# Fitting a nanobody to an exposed strand

How does a loop grip a strand on a protein's surface? Backbone hydrogen bonds need precise alignment, while the side chains around them mix charge with hydrocarbon, and water competes for every polar group. That is the problem posed by this site on a T9SS type A sorting domain-containing protein from Hymenobacter.

Target sequence: MQLELTGLKAQGPVKVDVVNTLGQVVLQAKAPVRQGAVAETLDLSSLPTGIYSVRVHAQEGTVVKRLVKE

Starting nanobody sequence: EVQLVESGGGLVQPGGSLRLSCAASGRTISDFTTAWFRQAPGQEREFVAGIRGRDGSTLYADSVRGRFTNSRDNSKNTLYLQMNSLRAEDTAVYYCAADDYDQLYSIEDADFYDYWGQGTLVTVSS

Numbering runs sequentially along each chain, without an antibody scheme. The nanobody's CDR3 loop lies along the target's strand from Leu27 to Ala31, with the target's Pro13, Pro32 and Glu40 to Asp43 nearby. Every mutation is in the binder, and in CDR3 unless noted. All structures and effects on binding are a prediction model's estimates, not measurements.

## Round 1: D102W

Problem: Asp102 hydrogen-bonds to the backbone of the target's Gln28. Is the binder predicted to attach better after D102W?

Solution: No, less well. The model cannot place the variant reliably. A bulky indole probably suits this polar backbone contact less than a short carboxylate does.

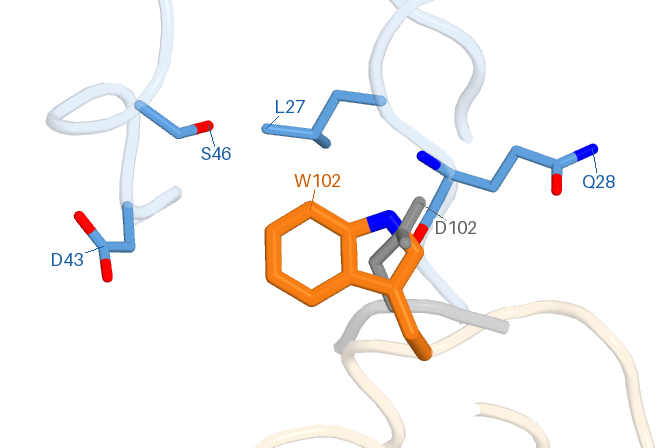
D102W near the target's Leu27, Gln28 and Asp43, with the old side chain gray, the new one orange and target residues blue. Only one of the repeated predictions is pictured each time, with dashes for its possible hydrogen bonds; the description keeps to bonds found in a majority of the models.

## Round 2: F112G and D114Y

Problem: Phe112 rests against the target's Pro13, Lys30, Ala31 and Pro32, and Asp114 forms a salt bridge with that lysine. Do F112G and D114Y hurt or help predicted binding?

Solution: They hurt badly, leaving no dependable placement. A hydrophobic side chain and a charge disappear together, and either loss could be responsible.

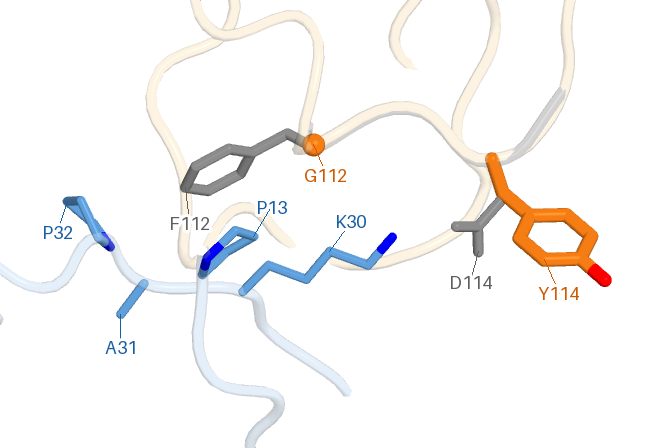
F112G and D114Y, laid onto the earlier pose, beside the target's Pro13, Lys30 and Pro32.

## Round 3: Q103T

Problem: Gln103 touches the target's Leu27 and Ala29, pairs backbones with Gln28 and Lys30, and hydrogen-bonds to Asp43's backbone. Is predicted binding diminished by Q103T?

Solution: Yes, diminished, and the pose is uncertain. Threonine is probably too short to reach the target's Asp43.

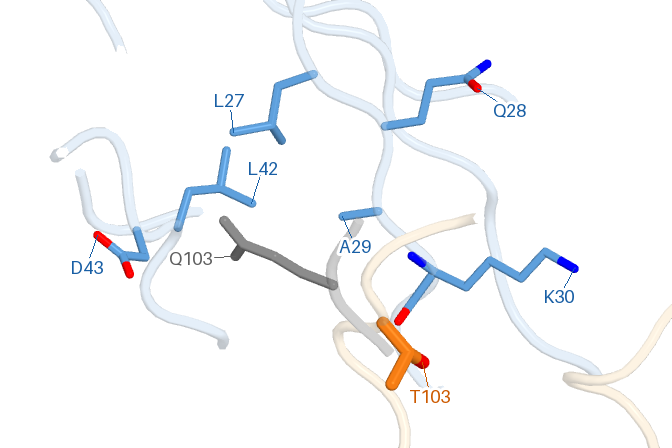
Q103T, laid onto the earlier pose, near the target's Leu27, Ala29 and Asp43.

## Round 4: D111S and F112M

Problem: Asp111 and Phe112 both touch the target's Pro13, and the phenylalanine also covers Lys30 to Pro32. Is the D111S, F112M variant predicted to bind worse than the running best?

Solution: No, better, and it becomes the running best. Met112 keeps the ring's contacts, Ser111 only grazes the target's Pro13, and the binder's Arg54 in CDR2 gains a salt bridge to the target's Asp43. Flexible methionine may fit this hydrophobic patch well, but neither mutation is tested alone.

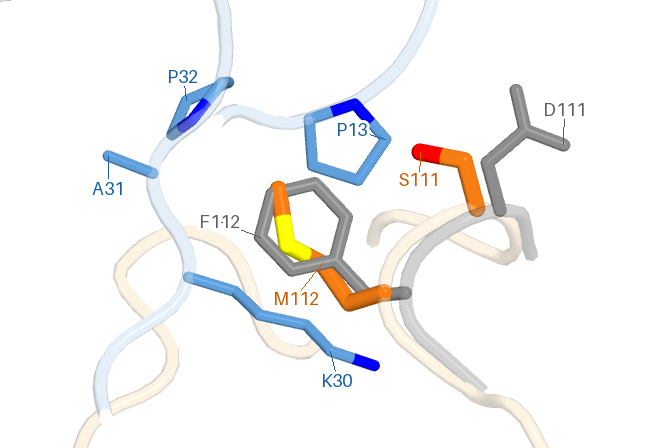
D111S and F112M beside the target's Pro13, Lys30 and Pro32.

## Round 5: R54Q and Y101Q

Problem: Arg54 pairs with the target's Asp43, while Tyr101 lies over its Lys15, Gln28, Ala29 and Lys30. Should the binder attach better after R54Q and Y101Q?

Solution: No, it is predicted to attach far less well, with no trustworthy pose. Losing the positive charge or putting an amide on the strand's hydrocarbon surface could each explain this.

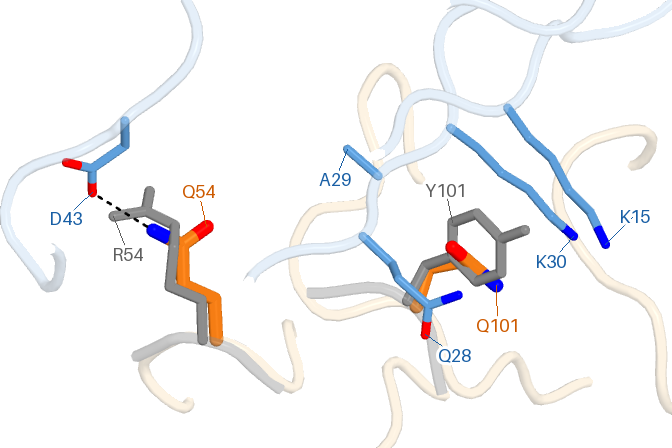
R54Q and Y101Q near the target's Lys15, Lys30 and Asp43.

## Round 6: Y101N and L104F

Problem: Tyr101 covers that same patch, and Leu104 leans on the target's Lys30. Do Y101N and L104F hurt or help in the model?

Solution: They hurt greatly, and the placement is unreliable. Asparagine may offer too little nonpolar surface, or phenylalanine may crowd the loop.

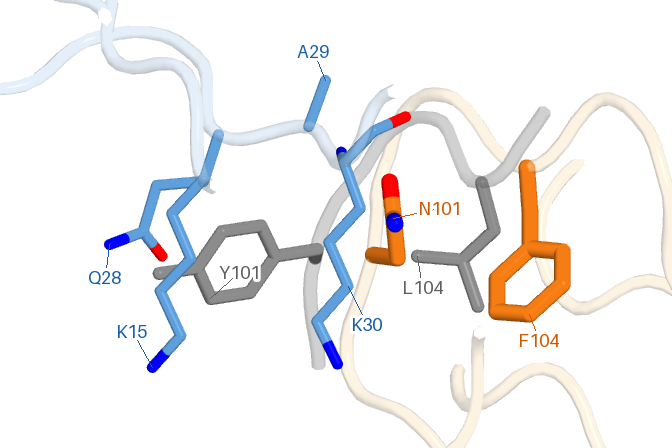
Y101N and L104F near the target's Lys15, Gln28 and Lys30.

## Round 7: Y105F

Problem: Tyr105 pairs backbones with the target's Lys30, touches Ala31, Glu40 and Thr41, and hydrogen-bonds to Thr41's backbone. Is predicted binding diminished by Y105F?

Solution: No, it is enhanced, and Y105F carries forward. Phe105 loses the bond to the target's Thr41, keeps the other contacts and adds Leu42. Without its hydroxyl, the ring may settle more comfortably against that leucine.

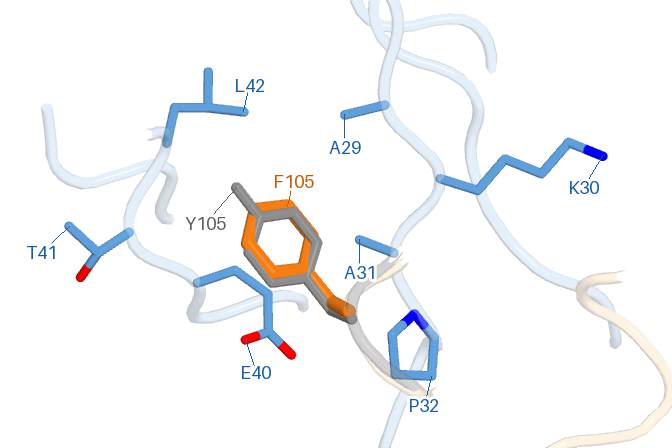
Y105F beside the target's Ala31, Glu40, Thr41 and Leu42.

## Round 8: R54H and Y101W

Problem: Arg54 bridges to the target's Asp43, and Tyr101 spans its Lys15 and Gln28 to Lys30. Is the R54H, Y101W variant predicted to be worse than the running best?

Solution: Yes, far worse. Trp101 touches the same residues, but His54 makes no lasting contact. The missing salt bridge is a plausible cause, though tryptophan's bulk may also cost something.

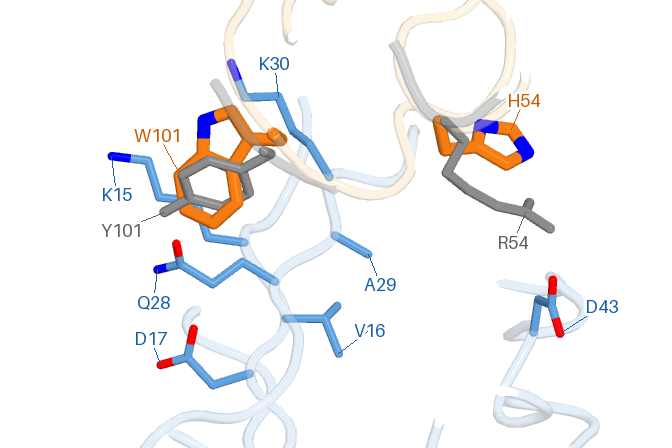
R54H and Y101W near the target's Lys15, Lys30 and Asp43.

## Round 9: Y101P and D102E

Problem: Tyr101 lies on the target's strand, and Asp102 touches its Leu27 and bonds to Gln28's backbone. Is the binder expected to attach better after Y101P and D102E?

Solution: No, far less well, and no firm pose emerges. Proline restricts the backbone and glutamate moves the carboxylate outward, so either might spoil the alignment.

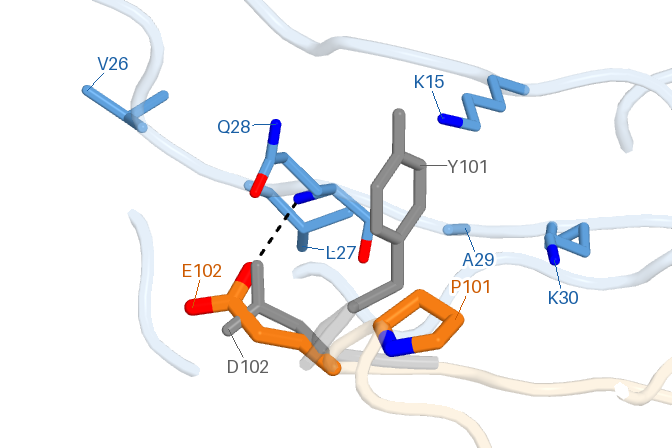
Y101P and D102E along the target's Leu27 to Lys30.

## Round 10: S106T

Problem: Ser106 sits against the target's Pro32. Does S106T hurt or help predicted binding?

Solution: It hurts. Thr106 still touches the proline, so the contacts do not explain the loss.

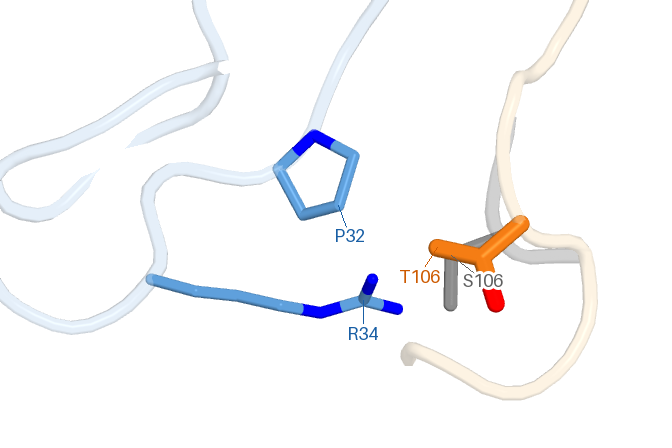
S106T beside the target's Pro32 and Arg34.

## Round 11: Y101V and F105K

Problem: Tyr101 covers the target's Lys15 and Gln28 to Lys30, while Phe105 meets its Ala31 and Glu40 to Leu42. Is predicted binding diminished by Y101V and F105K?

Solution: No, it is enhanced, and both join the running best. Val101 gives up the target's Lys15 but holds the strand. Lys105 keeps the backbone pairing, lies along the target's Lys30, Ala31, Glu40 and Leu42, and restores a hydrogen bond to Thr41's backbone. Valine favors strand conformations, and lysine combines a hydrocarbon stem with a donor tip. Either could account for the gain.

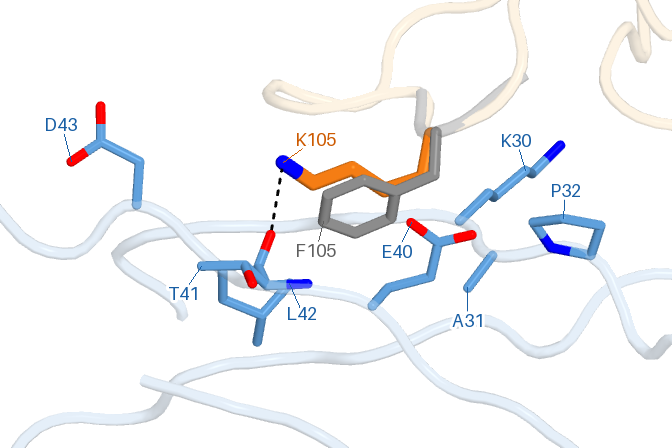
F105K beside the target's Ala31, Glu40, Thr41 and Leu42.

## Round 12: K105L and S106T

Problem: Lys105 reaches the backbone of the target's Thr41, and Ser106 touches its Pro32. Is the K105L, S106T variant modelled as a worse binder than the running best?

Solution: Yes, worse. Leu105 keeps the packing but loses the Thr41 bond, while Thr106 adds a hydrogen bond to the target's Arg34. Since S106T has already hurt alone, leucine cannot simply take the blame.

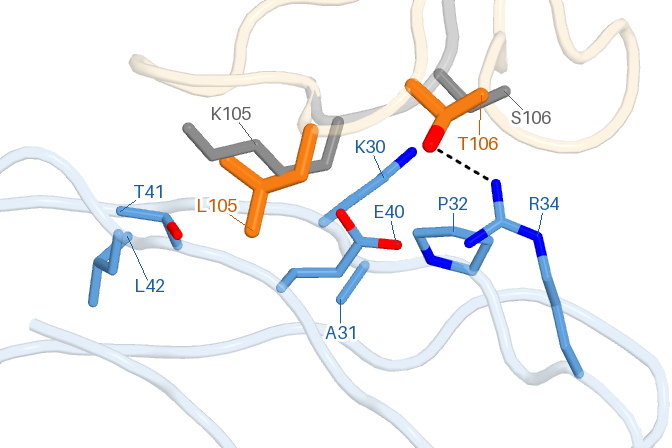
K105L and S106T near the target's Pro32, Arg34 and Thr41.

## Round 13: L104F and D109E

Problem: Leu104 just brushes the target's Lys30, and Asp109 its Pro32. Is the binder predicted to attach better after L104F and D109E?

Solution: No, far less well. Glu109 gains a salt bridge to the target's Arg34, but Phe104 still hardly meets Lys30, and the binder's Lys105 loses the target's Leu42. The larger ring may distort the loop.

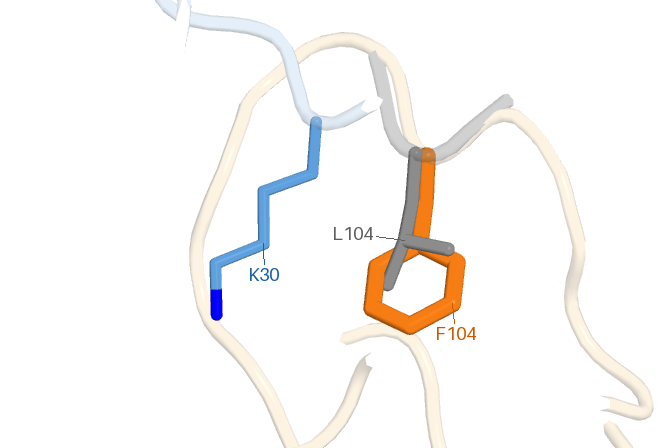
L104F beside the target's Lys30.

## Round 14: D102Y and S111W

Problem: Asp102 contacts the target's Leu27 and Gln28, while Ser111 skims its Pro13. Do D102Y and S111W hurt or help predicted binding?

Solution: They hurt severely, and the model finds no convincing pose. As with D102W, a ring at 102 may disturb the backbone bonding, although Trp111 could contribute.

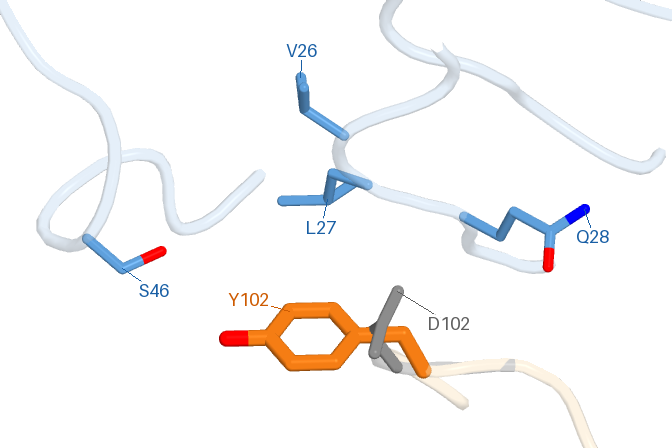
D102Y near the target's Val26, Leu27 and Gln28.

## Round 15: S106T and D109E

Problem: Ser106 rests on the target's Pro32, which Asp109 only grazes. Is predicted binding diminished by S106T and D109E?

Solution: No, it is about the same, and the running best stays. Thr106 keeps the proline contact, Glu109 bridges to the target's Arg34, and the binder's Leu104 settles against the target's Lys30. These gains may offset a cost from threonine.

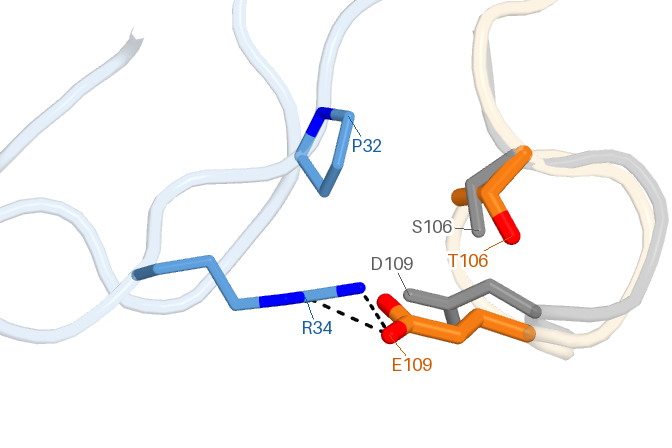
S106T and D109E beside the target's Pro32 and Arg34.

## Round 16: D109E

Problem: Asp109 has only its faint contact with the target's Pro32. Is the D109E variant predicted to be worse than the running best?

Solution: No, they are comparable, and Asp109 stays. The salt bridge to the target's Arg34 forms again, perhaps too exposed to water to add much. This points to L104F as the main liability in round 13.

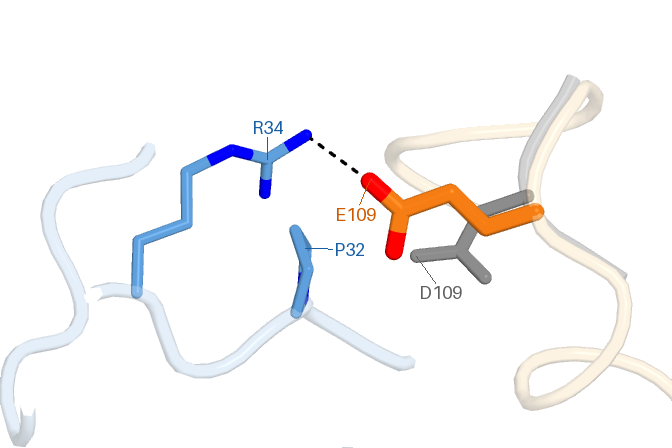
D109E beside the target's Pro32 and Arg34.

## Round 17: S106T

Problem: Ser106 touches the target's Pro32, now with Lys105 as its neighbor in the binder. Should the binder attach better after S106T alone?

Solution: No, it is predicted to attach less well, although Thr106 keeps that contact and hydrogen-bonds to the target's Arg34. The contacts again give no explanation, though threonine's branching might strain the loop.

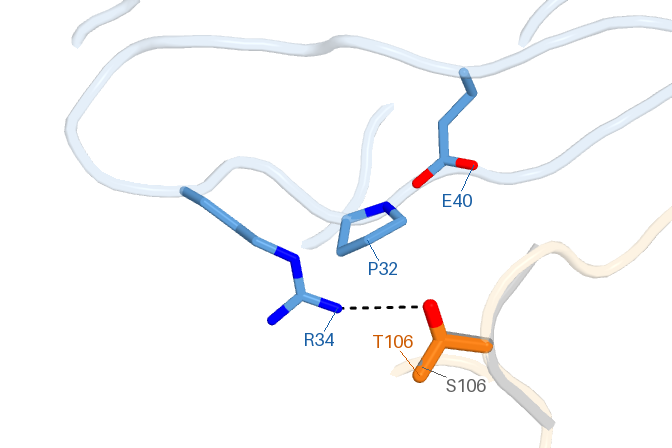
S106T near the target's Pro32, Arg34 and Glu40.

## Round 18: D99N

Problem: Asp99 lies against the target's Lys30 and forms a salt bridge with it. Does D99N hurt or help predicted binding?

Solution: It hurts greatly. Asn99 scarcely reaches the lysine, and the binder's Val101 loses contact with it too, though Leu104 gains some. Because the shape hardly changes, the negative charge is probably what matters.

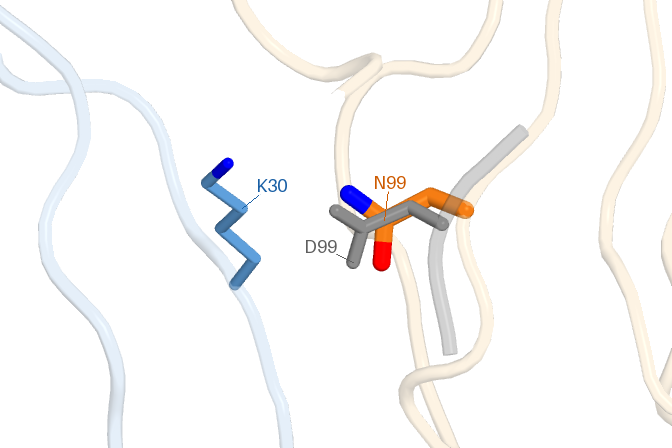
D99N beside the target's Lys30.

## What this target wants

The best design comes from round 11 and carries Y101V, Y105K, D111S and F112M. It is predicted to bind far better than the start, with moderate confidence in the interface.

Final sequence: EVQLVESGGGLVQPGGSLRLSCAASGRTISDFTTAWFRQAPGQEREFVAGIRGRDGSTLYADSVRGRFTNSRDNSKNTLYLQMNSLRAEDTAVYYCAADDVDQLKSIEDASMYDYWGQGTLVTVSS

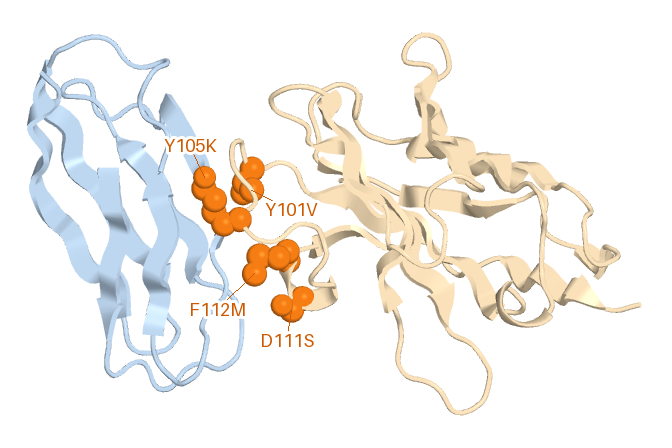
The final complex, with the target pale blue, the binder pale orange and side chains changed from the start as orange spheres.

The predictions favor a CDR3 whose positions 102, 103 and 105 pair backbones with the target's Gln28 and Lys30. They favor a short aspartate at 102 and a glutamine at 103 that reaches the backbone of the target's Asp43. Around the target's Lys30, they favor negative charge, most clearly at Asp99, with Asp114 alongside. The binder's Arg54 supplies a complementary charge for the target's Asp43, though it is never changed alone.

Packing need not be aromatic. Valine serves at 101, methionine at 112 covers the target's Pro13 and Pro32, and 105 takes phenylalanine or, together with Val101, lysine, both reaching the target's Leu42.

The predictions discourage neutralizing Asp99, shortening Gln103, placing rings at 102 or 104, and putting threonine at 106. Amides or proline at 101 and glycine at 112 are suspect, but appear only in pairs of mutations. New bonds to the target's Arg34 bring no net predicted gain.